Changing a nanobody against a Knr4/Smi1-like protein, step by step

The surface that this nanobody comes to cover is assembled from helices, strands and loops. It mixes acidic side chains with aromatic and aliphatic ones and includes a short run of glycines. It belongs to a Knr4/Smi1-like domain-containing protein from Pseudomonadota.

The target sequence is: MDSMNIEALKQILQSWINEGYAEGELSVEPEWYVLWHPEEIEEINRDYQLPEYAPGFLTFGGNGGGELLVVNDVGEVFYLPSIGMAPDTAIKIASNLQEFKEYMQ

The starting nanobody (VHH) sequence is: DVQLVESGGGLVQPGGSLRLSCAASGFIYDRASFGWFRQAPGKEREFIGSIMWRRPKPFYAVSEKGRFTISRDNSKNTLYLQMNSLRPEDTAVYYCAANENPGARHFKFYWGQGTLVTVSS

The predicted pose of the binder on its target:
């Protein structure tokens, strides 16, 4: 039932940006977040080649150092390396984006 | 121009150890993330592990069995791969790769030329 797609992700990110979130500390690994702007998400996902190397994930940010923040199609949140990216490199950090939001400072 | 040059490969006996180096030039090195890959004859390139510039903790492929250690020396602009307990199936060309994260620009991946490791009795 909880489906995650690019349009839903754009709306969530816009809401977070409107609340003043952009970049800061995370209370969990990977310890920092940088949110991408909703208008850039399609290009960034293509440029990192997520459809090819991490199918089923959408990236919505990173830690500024090469690890990507990603969400799967059921809304679970992970991070994965931008170098050596594959679905089995993903490490779960939250059960949904609302839980993830609680980690952002 | 960005370049990565691997070195340290060679012939080693099973059970031996070898340390590979990757010298990086043309980077803002302390804002670059690095990875090690290998390609055995007739096989696809295989991810070994990576180290991101904000975090000292390396990330290793799920298949990695703990015999390899990635580290970096920012004062020398050099990435290392320490390989222990080597086996014949570790025979491959070993590559380093790098990514700079230049803010809002698309990211580019850079590859070295590779260094051959042969594990043979």
């Amino acid at each position: 039932m909880d489906s995650m797609n690019i349009e839903a992700l754009k709306q969530i990110l816009q809401s977070w940006i409107n609340e003043g979130y952009a970049e800061g500390e995370l209370s969990v690994e990977p310890e920092w977040y940088v949110l991408w702007h909703p208008e850039e998400i399609e290009e960034i996902n293509r440029d990192y080649q997520l459809p090819e190397y991490a199918p089923g994930f959408l990236t919505f940010g990173g830690n500024g150092g090469g690890e990507l923040l990603v969400v799967n199609d059921v809304g679970e949140v992970f991070y994965l390396p931008s170098i050596g990216m594959a679905p089995d490199t993903a490490i779960k950090i939250a059960s949904n984006l609302q839980e993830f939001k609680e980690y952002m400072q | 121009d960005v370049q990565l040059v691997e070195s340290g490969g060679g012939l080693v006996q099973p059970g031996g150890s070898l340390r590979l180096s990757c010298a990086a030039s043309g980077f803002i090195y302390d804002r670059a993330s690095f990875g090690w890959f290998r390609q055995a004859p007739g096989k696809e390139r295989e991810f070994i592990g990576s180290i991101m510039w904000r975090r000292p903790k390396p990330f290793y492929a799920v298949s990695e069995k703990g015999r390899f250690t990635i580290s970096r020396d920012n004062s020398k602009n050099t990435l290392y791969l320490q390989m222990n307990s080597l086996r014949p199936e570790d025979t491959a060309v070993y590559y380093c790769a790098a990514n700079e994260n230049p803010g809002a620009r698309h990211f580019k991946f850079y590859w070295g030329q590779g260094t051959l490791v042969t594990v043979s009795s």

Every structure and outcome here is a computed prediction, and none is a laboratory measurement. Residues are numbered sequentially along each chain, not by an antibody scheme. Each step makes one or more replacements in the current lead, the best design so far, and is judged against it. The first lead is the starting nanobody, which has no reliable placement on the target.

Step 1 makes G35E+R54N+N99D, in the binder's CDR1, CDR2 and CDR3 respectively, and is predicted to be damaging. Adding acids and removing an arginine makes the binder more negative, which may suit an acidic surface poorly. Neither design is placed reliably enough to check that idea, and the replacements are dropped.

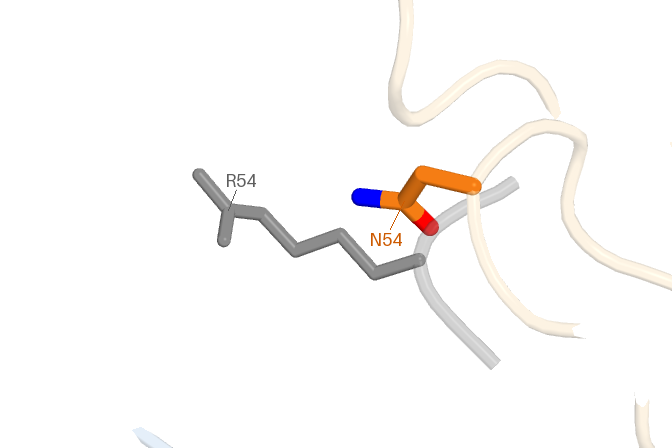
R54N is shown with the old binder laid onto the new pose, the old side chain gray and the new one orange; target residues, blue in close-ups, are too distant to be drawn here. Each close-up shows one of several predicted models, with close polar atoms joined by dashes; only those that persist from model to model count as bonds in the text.

Step 2, F107I in CDR3, is predicted to be tolerated, with no real gain. A branched aliphatic side chain replaces an aromatic ring, so the position stays hydrophobic. The binding mode remains uncertain, and the starting design stays in the lead.

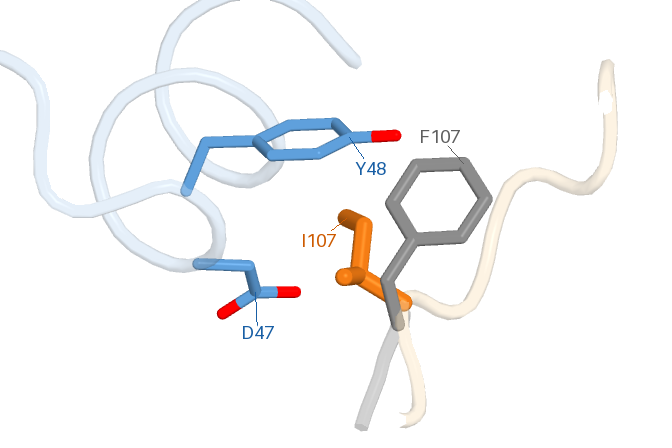
F107I is shown with target D47 and Y48.

Step 3 combines F34L+G35I+R55I and underperforms in silico. In CDR1, a ring gives way to leucine and a glycine acquires a bulky side chain, while CDR2 loses a positive charge. There are no dependable contacts to show which change matters, and none is kept.

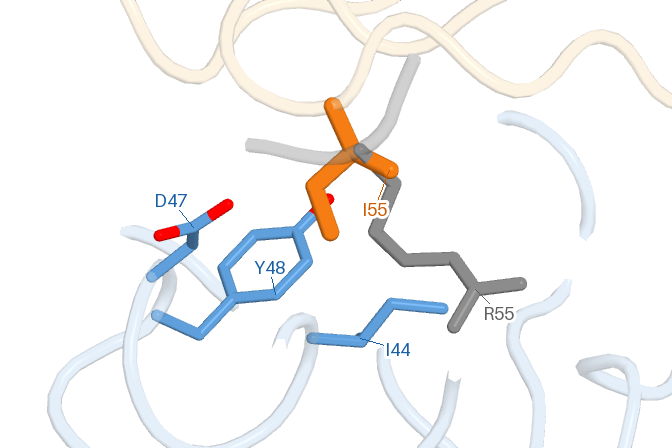
R55I is shown with target I44, D47 and Y48, the old binder laid onto the new pose.

In step 4, with G35F+R55E+N99Y, predicted affinity falls. Large rings enter CDR1 and CDR3, and a charge in CDR2 is reversed. Either crowding or repulsion from the target's acids is conceivable, but the complex is too uncertain to say. The current lead is unchanged.

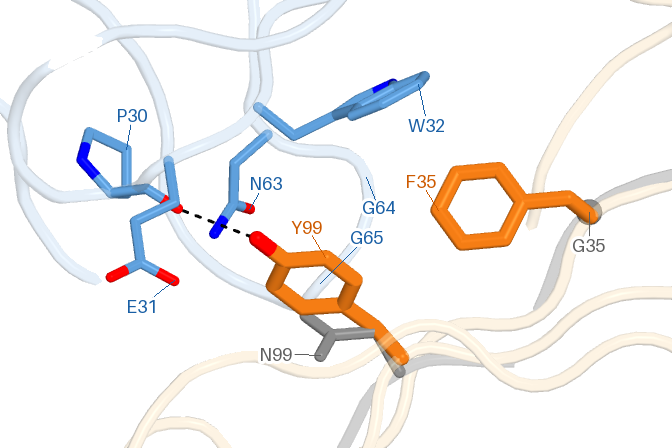
N99Y and G35F are shown with target P30, E31, W32, N63, G64 and G65, the old binder laid onto the new pose.

Step 5, G35I+R55I+F107L, is disfavored by the calculation. Each CDR receives an aliphatic side chain, and the binder still finds no settled position. This set shares G35I+R55I with step 3, which casts suspicion on that pair without separating its members. It is discarded.

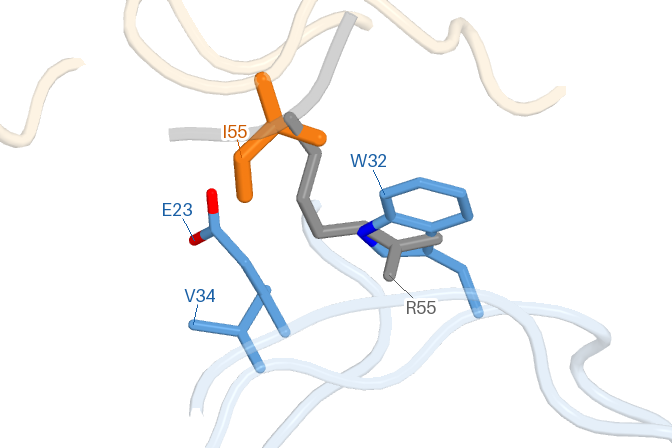
R55I is shown with target E23, W32 and V34, the old binder laid onto the new pose.

Step 6 makes G35F alone, and the design is predicted to bind worse. Here the loss belongs to a single CDR1 replacement, although no trustworthy contacts explain it. Glutamate, isoleucine and phenylalanine at this position have all appeared in losing designs, so there may be little room for a side chain. The binder keeps G35.

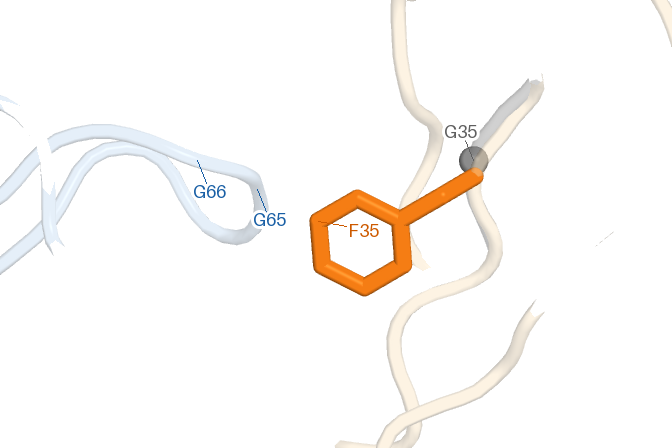
G35F is shown with target G65 and G66, the old binder laid onto the new pose.

Step 7, M52Y in CDR2, leaves predicted affinity about where it was. A flexible, sulfur-containing chain becomes a rigid ring with a hydroxyl, but the binder's placement stays unresolved. Methionine is retained.

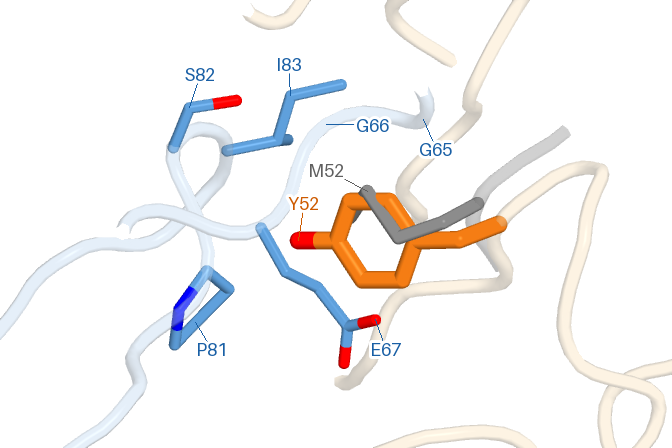
M52Y is shown with target G65, G66, E67, P81, S82 and I83.

Step 8, F59Y in CDR2, is neutral in silico. The replacement preserves the aromatic ring and adds only a hydroxyl, so a similar result is chemically reasonable. No firm binding mode emerges, and the current lead stands.

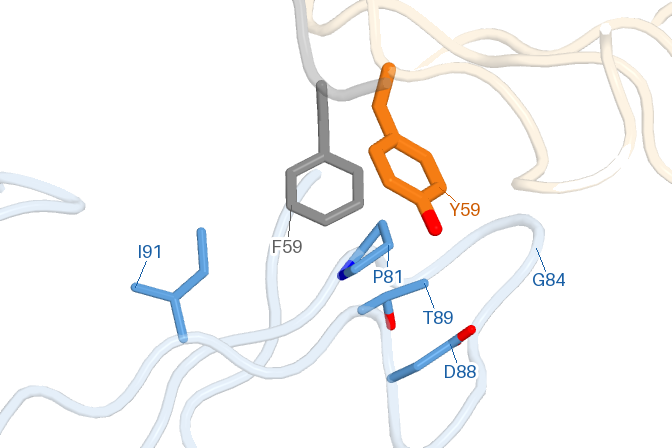
F59Y is shown with target P81, G84, D88, T89 and I91.

Step 9 introduces F109K in CDR3 and is predicted to be damaging. A hydrophobic ring becomes a flexible, charged chain, and the contacts are too uncertain to supply a cause. The result does suggest that positive charge is not automatically useful against an acidic target. The binder keeps F109.

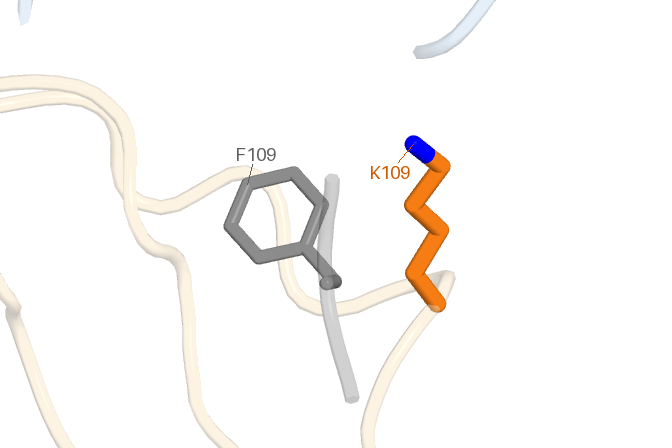
F109K is shown with the old binder laid onto the new pose and no target residue near enough to draw.

Step 10, F34M+N99I+F109T, is predicted to be tolerated but brings no advantage. CDR1 and CDR3 each lose a ring, and a polar amide in CDR3 becomes hydrophobic. Losing the binder's F109 has no net cost here, so either threonine is less disruptive than lysine or the other replacements compensate. The placement is still doubtful, and the set is not adopted.

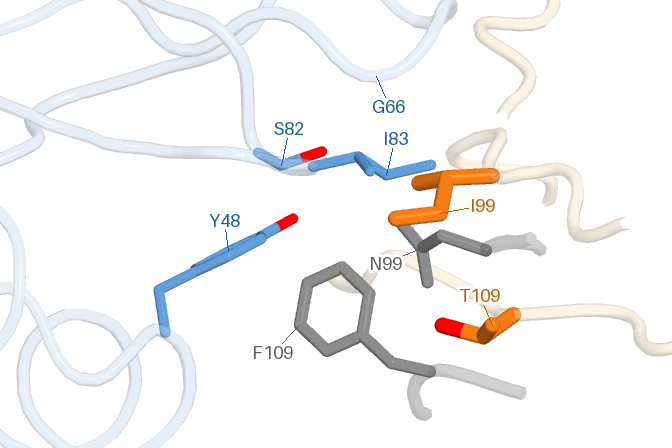
N99I and F109T are shown with target Y48, G66, S82 and I83.

Step 11, F34M+W53A+N99L, outperforms the current lead in silico. Where there was no dependable placement, there is now a defined interface. In CDR2, A53 lies against target G65, and their backbones share a hydrogen bond. In CDR3, L99 rests on target I83, which M34 in CDR1 only grazes.

Glycine leaves the target's backbone exposed, and trading tryptophan for alanine may let CDR2 approach closely enough to pair with it. Leucine is also a more natural partner for isoleucine than asparagine is. Both readings are inferences, since the replacements arrive together. The whole set is carried forward as the new lead.

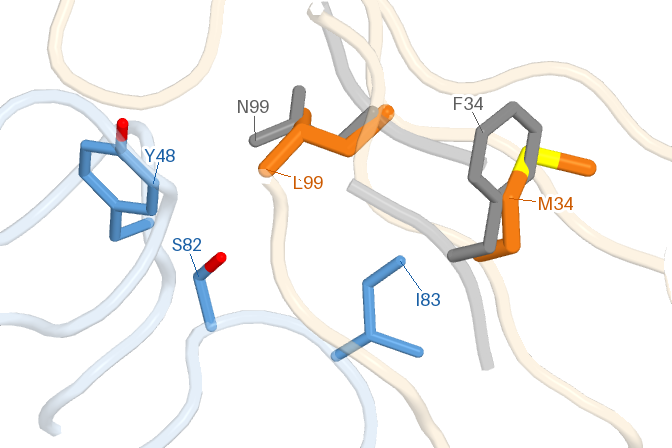
N99L and F34M are shown with target Y48, S82 and I83.

Step 12, R105H in CDR3, is predicted to bind about equally well. The arginine lies against target E40 and forms salt bridges with target E40 and E43, whereas the shorter, mostly uncharged histidine makes a hydrogen bond to E40. A polar contact apparently serves about as well as the ion pairs here. The current lead keeps R105.

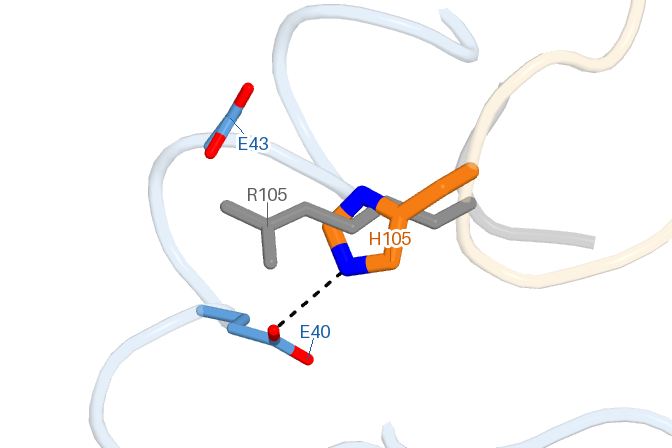
R105H is shown with target E40 and E43.

Step 13, P102L in CDR3, makes little difference to the calculation. Proline sits against target G65 and G66, while leucine finds no consistent partner. Meanwhile the binder's R105 gains contact with target I44, which may offset the loss. Proline stays.

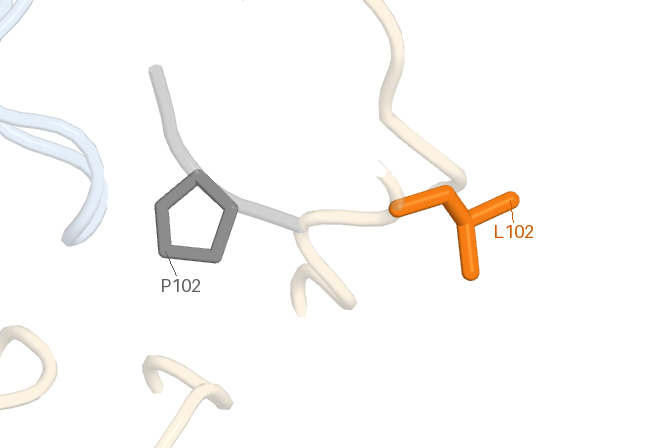
P102L is shown with the old binder laid onto the new pose and no target residue within drawing range.

With S33P in CDR1, step 14 sees predicted affinity rise. Serine makes a hydrogen bond to the backbone of target G65, and proline gives this up to nestle against target I83. The binder's R55 also loses its packing against target E67. Extra nonpolar cover for I83 plausibly outweighs these losses, and proline may stiffen the loop as well. S33P joins the current lead.

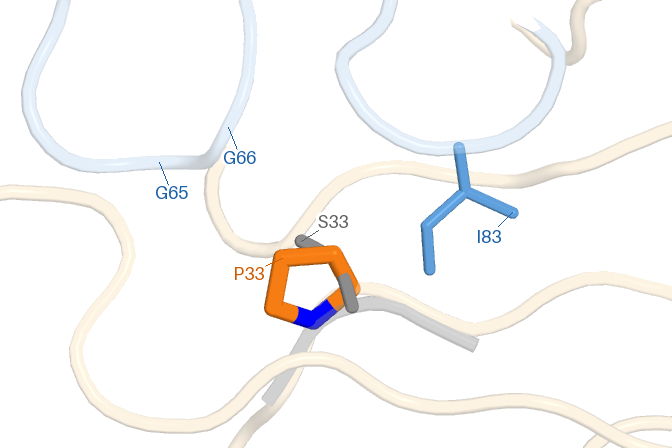
S33P is shown with target G65, G66 and I83.

Step 15, R54H+R55H+G103N, is predicted to bind worse. In CDR2, R54 lies along target G64 and G65, while H54 keeps the G65 contact and hydrogen-bonds to the G64 backbone. The binder's R55 rests against target E29 and P30 and forms salt bridges with E29 and E67, whereas H55 manages only contact with E29 and a hydrogen bond to E67. In CDR3, G103 just brushes target W36 and G64, and N103 settles against G64. Elsewhere, the binder's M52 loses contact with target I83.

Histidine lacks arginine's reach and dependable charge, so the missing salt bridges are a likely cost, as is the thinner cover on I83. No single replacement can be blamed, and all are dropped.

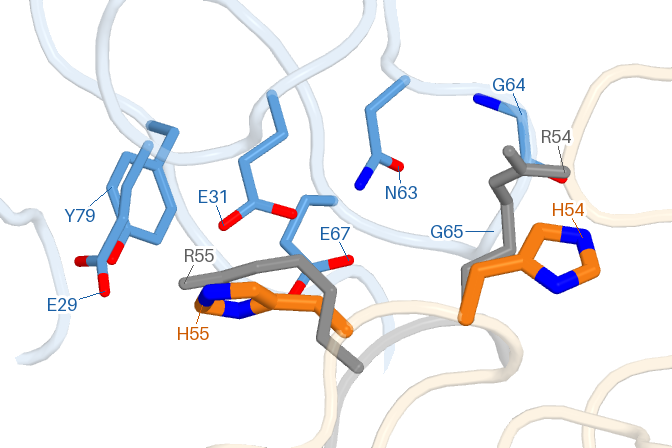
R55H and R54H are shown with target E29, E31, N63, G64, G65, E67 and Y79.

Step 16, F59I+G103N+F107W, is strongly disfavored by the calculation. The ring of F59 in CDR2 spans target E67, Y79 and P81, but isoleucine reaches only P81. In CDR3, N103 replaces glycine's glancing contacts with packing against target G64 and a hydrogen bond to its backbone. W107 lies against target D47 and Y48, as F107 does, and adds a hydrogen bond to the D47 backbone. The binder's R55 leaves target P30, gaining packing against E67 and a hydrogen bond to Y79.

New hydrogen bonds thus do not guarantee a better prediction. The loss of the broad F59 ring may be costly, though strain from the larger CDR3 side chains could also contribute. G103N appears in both this step and the previous one, but never alone. The current lead is unchanged.

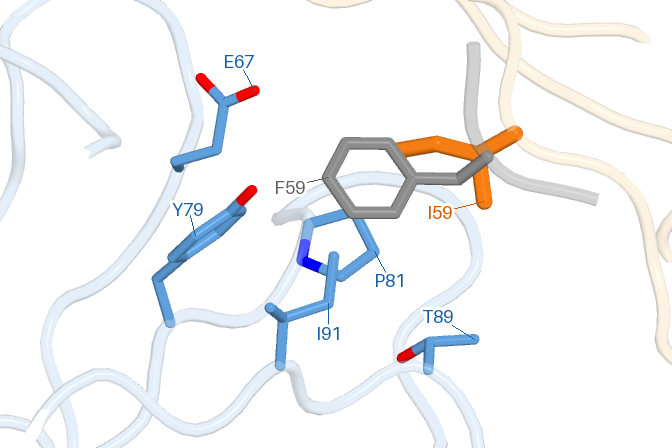
F59I is shown with target E67, Y79, P81, T89 and I91.

Step 17, A104P in CDR3, is predicted to be advantageous. Alanine has no lasting contact with the target, whereas proline fits against target W36 and I44. Next door, the backbone of the binder's G103 gains a hydrogen bond to target Y48. Proline's nonpolar ring suits an aromatic and aliphatic patch, and its restricted backbone may hold the neighboring glycine in position. The replacement is kept.

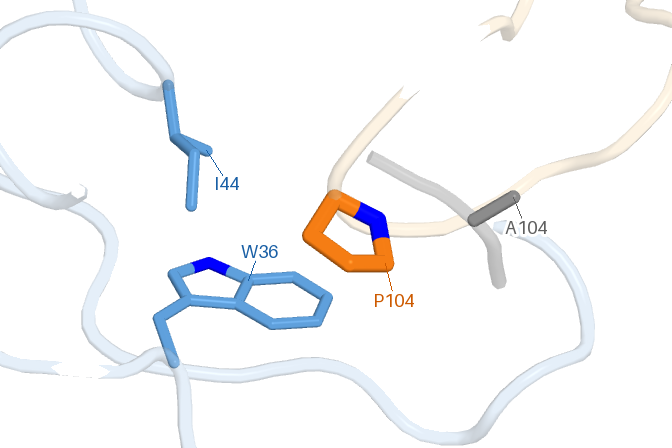
A104P is shown with target W36 and I44, the old binder laid onto the new pose.

The best design overall carries S33P+F34M+W53A+N99L+A104P. It is predicted to bind far better than the starting nanobody, and its interface is modelled with confidence.

Its sequence is: DVQLVESGGGLVQPGGSLRLSCAASGFIYDRAPMGWFRQAPGKEREFIGSIMARRPKPFYAVSEKGRFTISRDNSKNTLYLQMNSLRPEDTAVYYCAALENPGPRHFKFYWGQGTLVTVSS

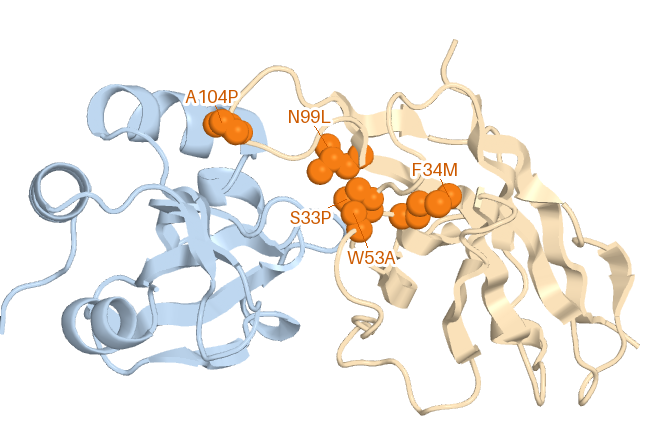
The whole final complex is shown with the target pale blue, the binder pale orange and the side chains that differ from the start as orange spheres.

The predictions favor a binder that surrounds target I83 with mostly nonpolar side chains. Binder P33, M52, L99, F109 and framework F37 all meet this residue, while S50 touches it and hydrogen-bonds to its backbone. Framework F47 and V62 extend the interface to target G84 and D88. Along the target's glycine run, the favored design approaches closely, with a small A53 paired backbone to backbone with target G65, and binder R54 and P102 alongside. A53 and L99 are supported only as part of a set with M34, whereas P33 and P104 each improve the prediction as single replacements.

Around this center, the favored binder sets P104 against target W36 and I44, a hydrophobic F107 against target D47 and Y48, and an aromatic F59 across target E67, Y79 and P81. A long, positive R55 reaches target E29, E31 and E67. Binder positions 102 and 105 appear more forgiving. The predictions argue against phenylalanine at binder position 35 and lysine at 109. Less directly, because the evidence comes from combined replacements, they discourage other large side chains at 35, asparagine at 103, and giving up the arginine at 55 or the ring at 59.